The surface we are looking at belongs to a DUF1273 domain-containing protein from an Oscillospiraceae bacterium. It is made of two helical stretches and nearby loops, where hydrophobic side chains and exposed glycines lie among charged residues. A helical minibinder of 67 residues covers it, mainly with its third helix.

Here is the target: MVCTFFGHSNTPYTIKATLKTILIDLIENKKVNMFYVGNEGSFDRMARDLLKELKTTHRINYYVVLAYIPQKSDDNDYTDSIYFDELNSKPHRVRIVERNKLMINKSDVVVTYVTHITGGASEFKALAERKGKIVINVSKF

And here is the starting binder: GPEEQIAREVAELEVAYLAVFPDEADRFEEFKRQVREAETVQEKDDLLQDFFSAFVLRAEEKAEAEQ

A model of the two together, with the target as the first chain:
């Protein structure tokens, strides 16, 4: 029903075709229709780009979930972005971590690209597993 | 400049990290090597945010286990 993403910040773009195939299967066969994606690193950017494309051909919604409210001087396009109000009670330094925890809690499926046991993506994959979420690691395909 | 700011943040993180995980100096030194070897400021910043996120999550779990 709901899916989110965690991958290494330097994920190679060569996995994009595989990720697209996985997303189409989730949409068409597993009835996933809502996606939350972060805005840090190449895996997140790849997922956002694919979801934007797939929204034109499938009945899905996605949001880029911001950890910080954008400044008015920022030229970036935020039309596909949201911010969880729960973060307002959290210290600024931990808002990315807390945003990621919220994305896991709101999701049924977590799609990852994790090739090694260290780092943020690995730790959030492990958290998703401990919470009993369906975890699909793209690096195994 | 941006590289000096990243270096300052790494130094601050090292103090916090070893206060929580005093026996993991080798792991932090490997992280510092990865940051030095990264080619761009953006790659260095991505590595820093990634390591920091893992640190926060692991520190929280350690604190909960010690209650």
């Amino acid at each position: 029903m709901v899916c989110t993403f965690f991958g290494h910040s330097n994920t190679p773009y060569t996995i994009k075709a595989t990720l697209k195939t996985i997303l189409i299967d989730l949409i068409e066969n597993k009835k996933v229709n809502m996606f939350y994606v972060g805005n840090e690193g190449s895996f997140d950017r790849m997922a956002r780009d694919l979801l934007k494309e797939l929204k034109t051909t499938h009945r899905i919604n996605y949001y880029v979930v911001l950890a910080y409210i954008p400044q008015k001087s920022d030229d970036n396009d935020y039309t596909d972005s949201i911010y969880f109000d729960e973060l307002n009670s959290k210290p600024h330094r931990v808002r990315i971590v807390e945003r990621n925890k919220l994305m896991i809690n709101k999701s049924d499926v977590v799609v990852t690209y994790v090739t090694h046991i260290t780092g943020g993506a690995s730790e959030f994959k492990a958290l998703a597993e401990r919470k009993g979420k369906i975890v699909i690691n793209v690096s195994k395909f | 400049g941006p590289e000096e700011q990243i270096a300052r943040e790494v130094a601050e993180l090292e103090v916090a990290y070893l206060a929580v995980f005093p026996d993991e100096a080798d792991r932090f030194e490997e992280f510092k090597r990865q940051v030095r070897e990264a080619e761009t400021v953006q790659e260095k910043d991505d590595l820093l945010q990634d390591f920091f996120s893992a640190f926060v999550l692991r520190a929280e779990e350690k604190a909960e286990a010690e209650q």

Every structure and every effect on binding that I describe is computed, and none is measured. Each step mutates the running best and is compared with it.

We begin with the binder's Q49Y and V56R. Q49 rests against the target's I96, and V56 against its V97. The variant ranks far worse, and the model cannot place it reliably. Bulk or charge may crowd this hydrophobic patch, but we cannot separate the two mutations.

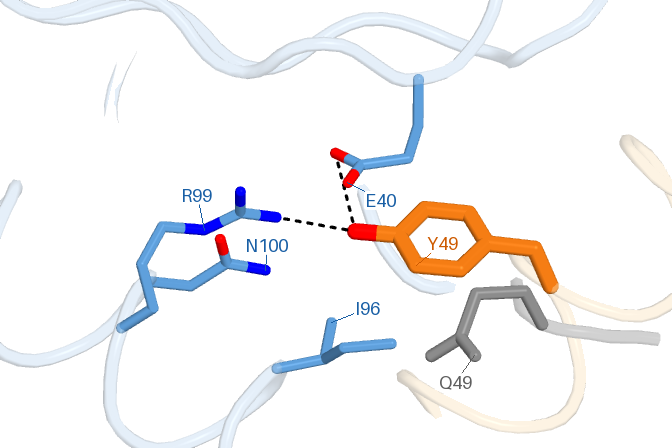
Q49Y near the target's I96, R99 and N100, with the old side chain gray, the new one orange and target residues blue. Throughout, dashed lines are the polar contacts of just the one model drawn; the text goes by what most predictions agree on, which may be fewer bonds.

Next is S53E, at a serine that grazes the target's I96, V97 and F124. Predicted affinity decreases. The glutamate presses against I96 and V97, probably an uncomfortable place for a charge that would rather be in water.

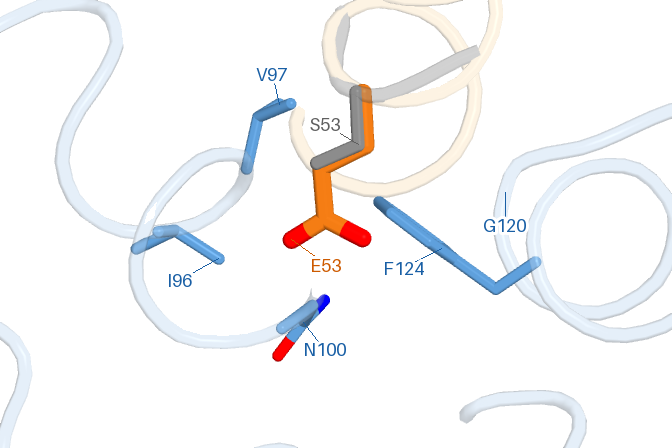
S53E with the target's I96, V97 and F124.

Now take R27Q with F52N. On the binder's second helix, R27 leans on the target's T118, while F52 on the third lies against its R93. This design is expected to be a weaker binder. Q27 loses T118 and N52 only brushes R93, so either smaller side chain could be giving up useful packing.

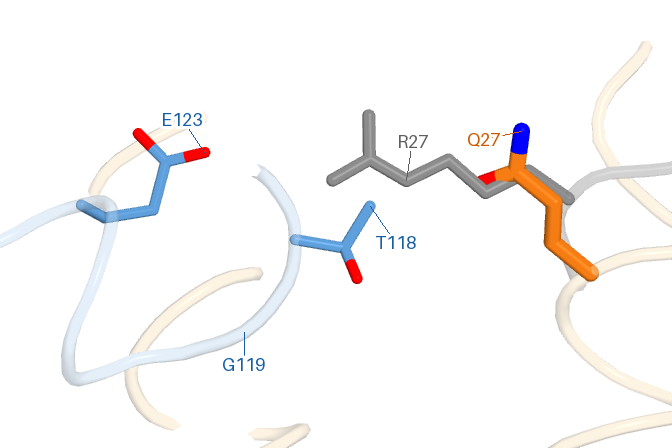
R27Q beside the target's T118 and G119.

The following step combines A25G, R27F and L47I. A25 has no lasting contact, R27 meets T118, and L47 skims the target's S9. The design ranks better and becomes the running best. F27 keeps the T118 contact, while G25 and I47 make no consistent ones. A ring may suit threonine's methyl group, though no mutation can take the credit alone.

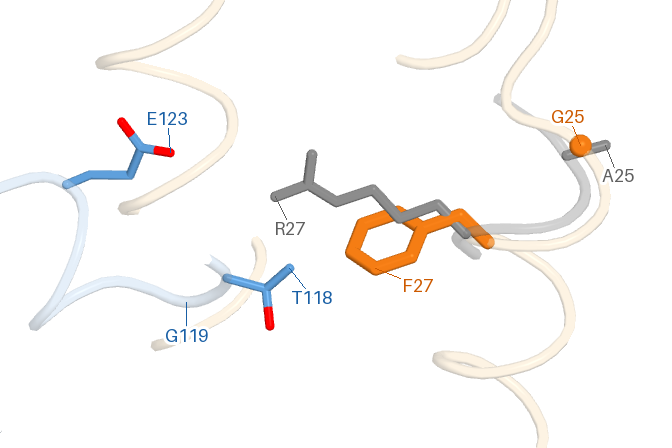
R27F and A25G, with the target's T118, G119 and E123.

From there, I47L restores the leucine at a position out of contact, and E61A replaces a glutamate that touches the target's R130 and forms a salt bridge with it. Predicted affinity increases greatly, and both mutations are carried forward. L47 stays clear of the target, A61 just reaches R130, and the binder's V56 slips off V97.

Why would losing a salt bridge be tolerated? In the starting design, E61 also sits near the target's E123, so alanine may relieve repulsion, and it favors a helix too. The restored leucine could also be responsible.

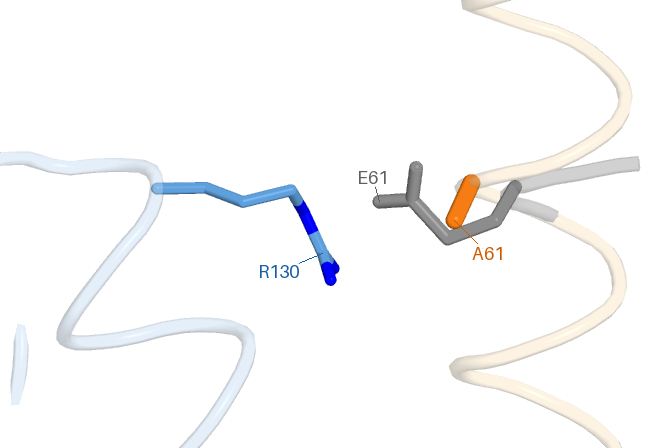
E61A next to the target's R130.

V10I changes a residue on the first helix that has no regular contact with the target. The variant is predicted to bind more tightly, and we keep it. I10 makes no contact either, but the binder's E60 is no longer close to the like-charged E98 of the target. Any benefit is presumably indirect.

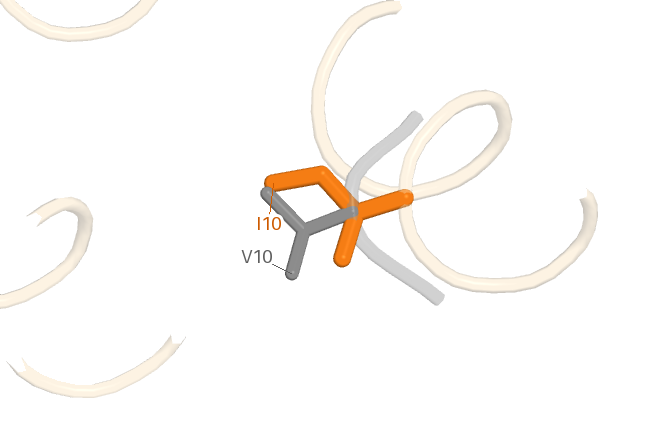
V10I, with no target residue near enough to be drawn.

With E60N, we change the third-helix glutamate that pairs with the target's K101. The design ranks worse. The shorter, neutral asparagine finds no stable partner, which suggests that this salt bridge contributes.

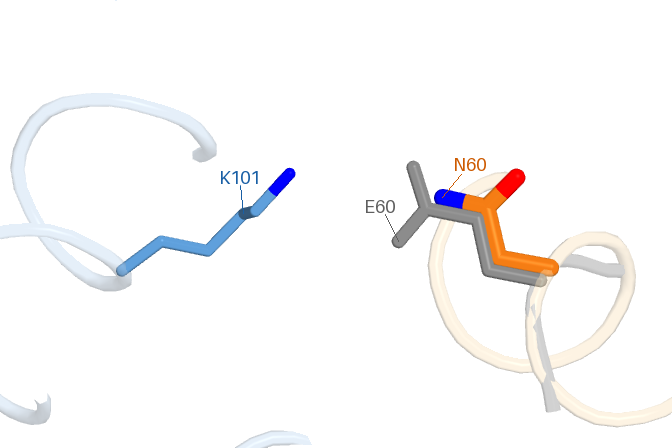
E60N and the target's K101.

Then come R36D, at a second-helix position away from the target, and S53A, at the serine now resting on the target's F124. Predicted affinity decreases sharply. D36 makes no contact, and A53 only grazes V97 and F124. The binder's D45 and L48 lose the target's R93, and Q49 loses its hydrogen bond to that residue's backbone. Either mutation might have shifted the helix.

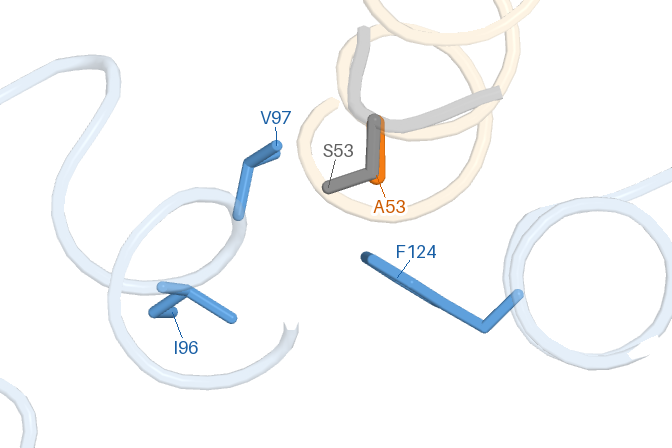
S53A among the target's I96, V97 and F124.

I10V and F27R return two positions to their starting residues. I10 is off the interface, and F27 lies against T118. The ranking is about the same, and the running best stands. V10 remains out of contact, and R27 touches T118 only lightly. This makes me cautious about crediting either isoleucine or phenylalanine with much.

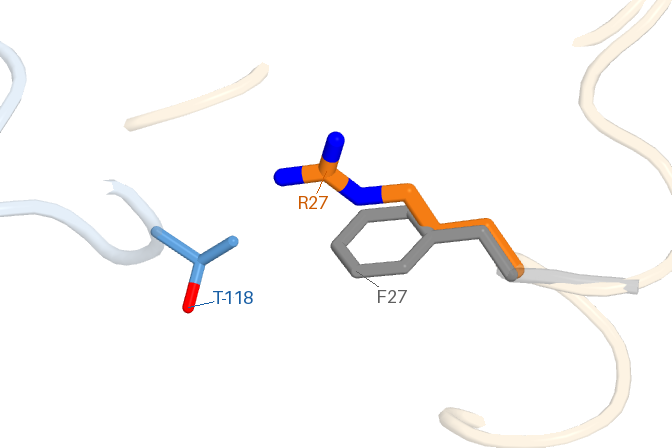
F27R beside the target's T118.

Consider D50S with F52Y. D50 sits against the target's G119 and hydrogen-bonds to the backbone of G120, while F52 covers R93, V94 and V97. The variant is predicted to bind much more weakly. S50 still bonds to G120 but loses the packing against G119, and Y52 keeps the same neighbors. Perhaps the exposed backbone prefers a carboxylate, or the tyrosine hydroxyl is poorly accommodated.

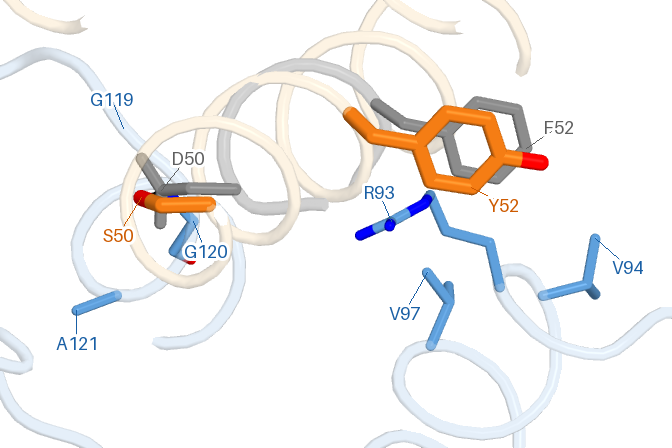
F52Y and D50S, with the target's R93, V94, V97, G119 and G120.

In L48K with S53T, the outgoing leucine rests on the target's R93 and the serine on its F124. This ranks far worse. T53 touches V97 and F124, but K48 leaves the target, and the binder's E9 and D45 lose their salt bridges to R93. Lysine beside arginine could be repulsive, and a branched threonine could strain the helix.

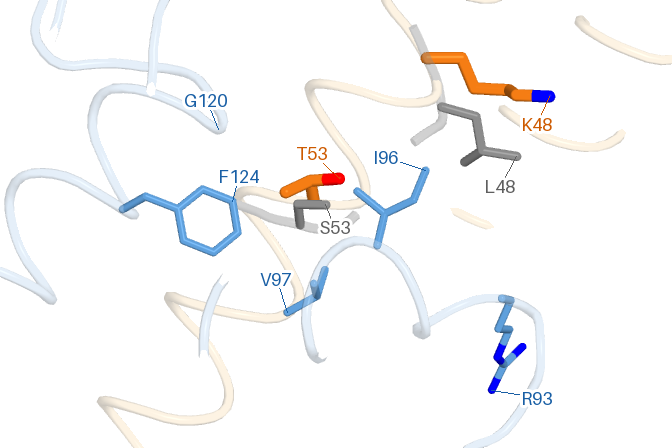
S53T and L48K, with the target's R93, V97 and F124.

A61S adds a hydroxyl to the alanine that just reaches the target's R130. The design is expected to be a much weaker binder. Serine touches R130 just as lightly, so the local contacts do not explain it. Farther away, D45, L48 and the Q49 backbone hydrogen bond all lose R93. Serine's lower helix propensity may play a part.

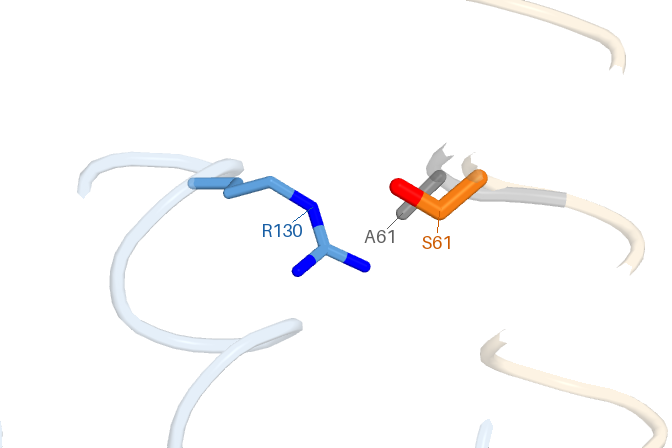
A61S next to the target's R130.

Now we enlarge two residues with F52W and A54T. F52 spans the target's R93, V94 and V97, and A54 lies against G119. Predicted affinity decreases steeply. W52 loses V97, and T54 trades G119 for a faint touch on E123. F27 and D50 also come away from the T118 to G120 stretch, as though the added bulk pries the binder off.

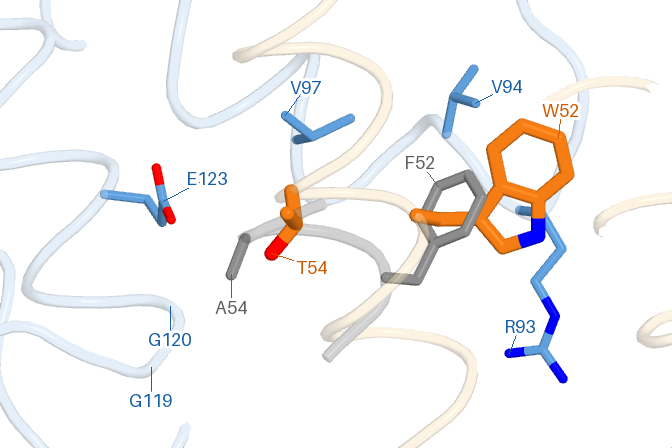
F52W and A54T, with the target's R93, V94, V97, G119 and E123.

Another step brings together E9Y, F52Q and L57T. E9 forms a salt bridge with the target's R93, F52 covers R93 and the neighboring valines, and L57 nestles against E123 and F124. The variant ranks far worse. No trustworthy arrangement emerges, plausibly because a charge pair and hydrophobic packing go at once.

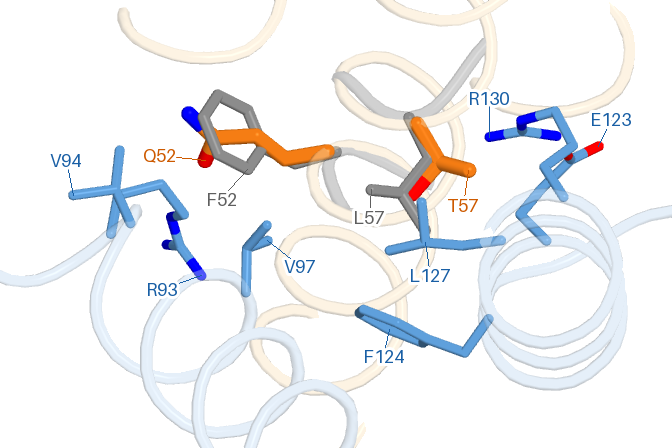
F52Q and L57T laid onto the earlier design's pose, near the target's R93, V97, E123 and F124.

L57F alone changes that same leucine against the target's E123 and F124. It is predicted to bind far more weakly, and again the docking is uncertain. Being hydrophobic seems insufficient here, and the rigid ring may not fit where leucine does.

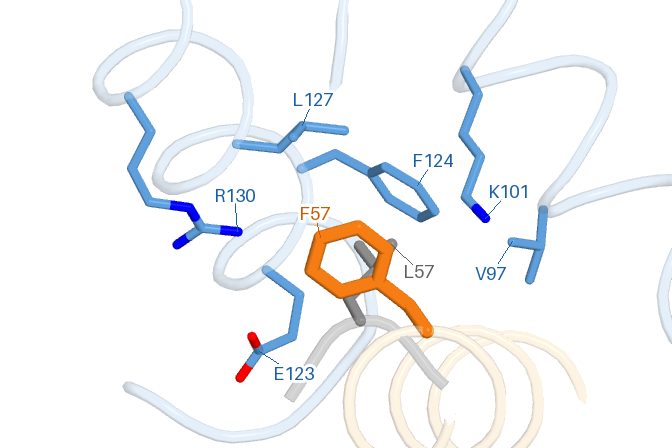
L57F among the target's V97, E123, F124 and L127.

D45E lengthens a third-helix aspartate that pairs with the target's R93. The design ranks worse. Although the charge is unchanged, E45 makes no lasting contact, and E9, L48 and the Q49 backbone hydrogen bond lose R93 too. This cluster apparently depends on precise reach.

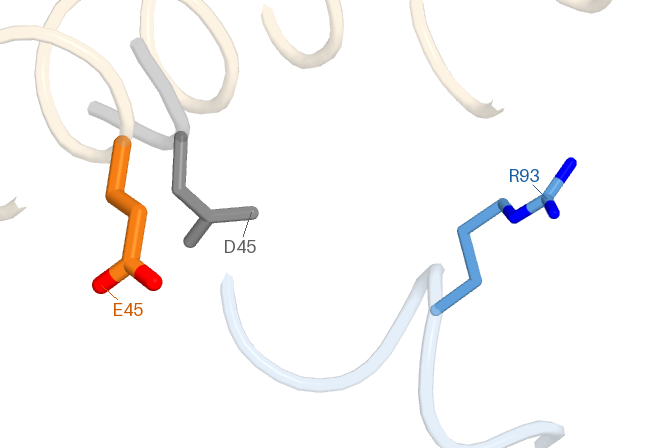
D45E and the target's R93.

With A54H, we return to the alanine against the target's G119. Predicted affinity decreases. Histidine keeps that contact and even adds a hydrogen bond to the G119 backbone, so the contacts alone do not account for the loss. Burying a larger polar ring may cost more than the bond returns.

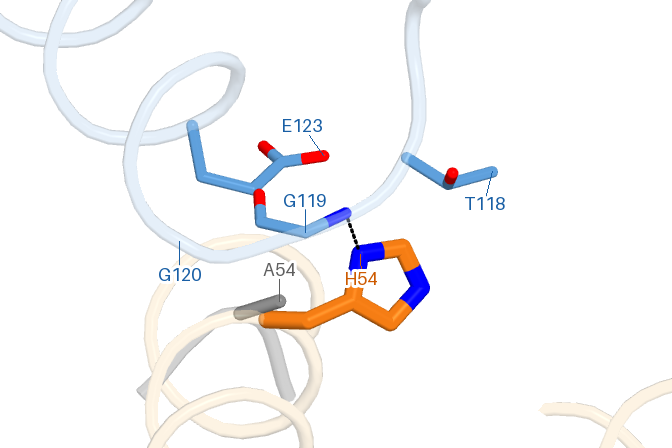
A54H beside the target's T118, G119, G120 and E123.

The overall best design therefore carries V10I, A25G, R27F and E61A. It ranks far better than the start, and its predicted interface is confident.

Here is its sequence: GPEEQIAREIAELEVAYLAVFPDEGDFFEEFKRQVREAETVQEKDDLLQDFFSAFVLRAEAKAEAEQ

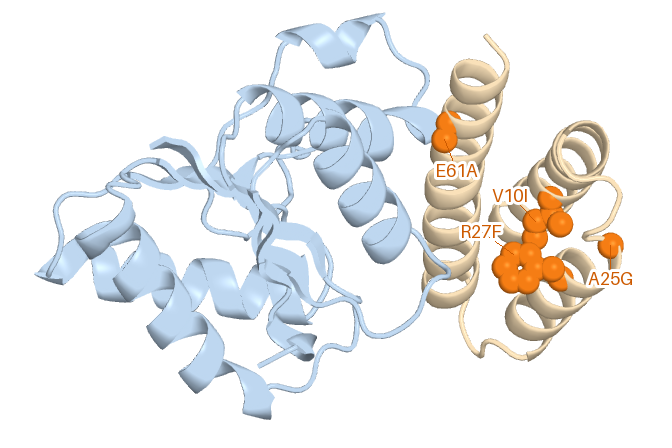
The whole final complex, with the target pale blue, the binder pale orange and side chains that differ from the start as orange spheres.

So what does this target want? Around its R93, the predictions favor acidic partners at binder positions 9 and 45, specifically aspartate at 45, along with L48 for packing and Q49 for hydrogen bonds. They favor phenylalanine at 52 over the target's V94 and V97, a small serine at 53, and leucine at 57 against E123 and F124, although the evidence at 9, 48, 49 and 52 comes only from combined mutations.

At the target's glycines, the predictions favor D50 to meet the backbone and a compact A54. Glutamate at 60 pairs with the target's K101, alanine is preferred at 61, and position 27 appears to accept a ring or an arginine beside T118. They discourage charge in the hydrophobic center, extra bulk at 54 or 57, serine at 61, and changes that loosen the cluster around R93.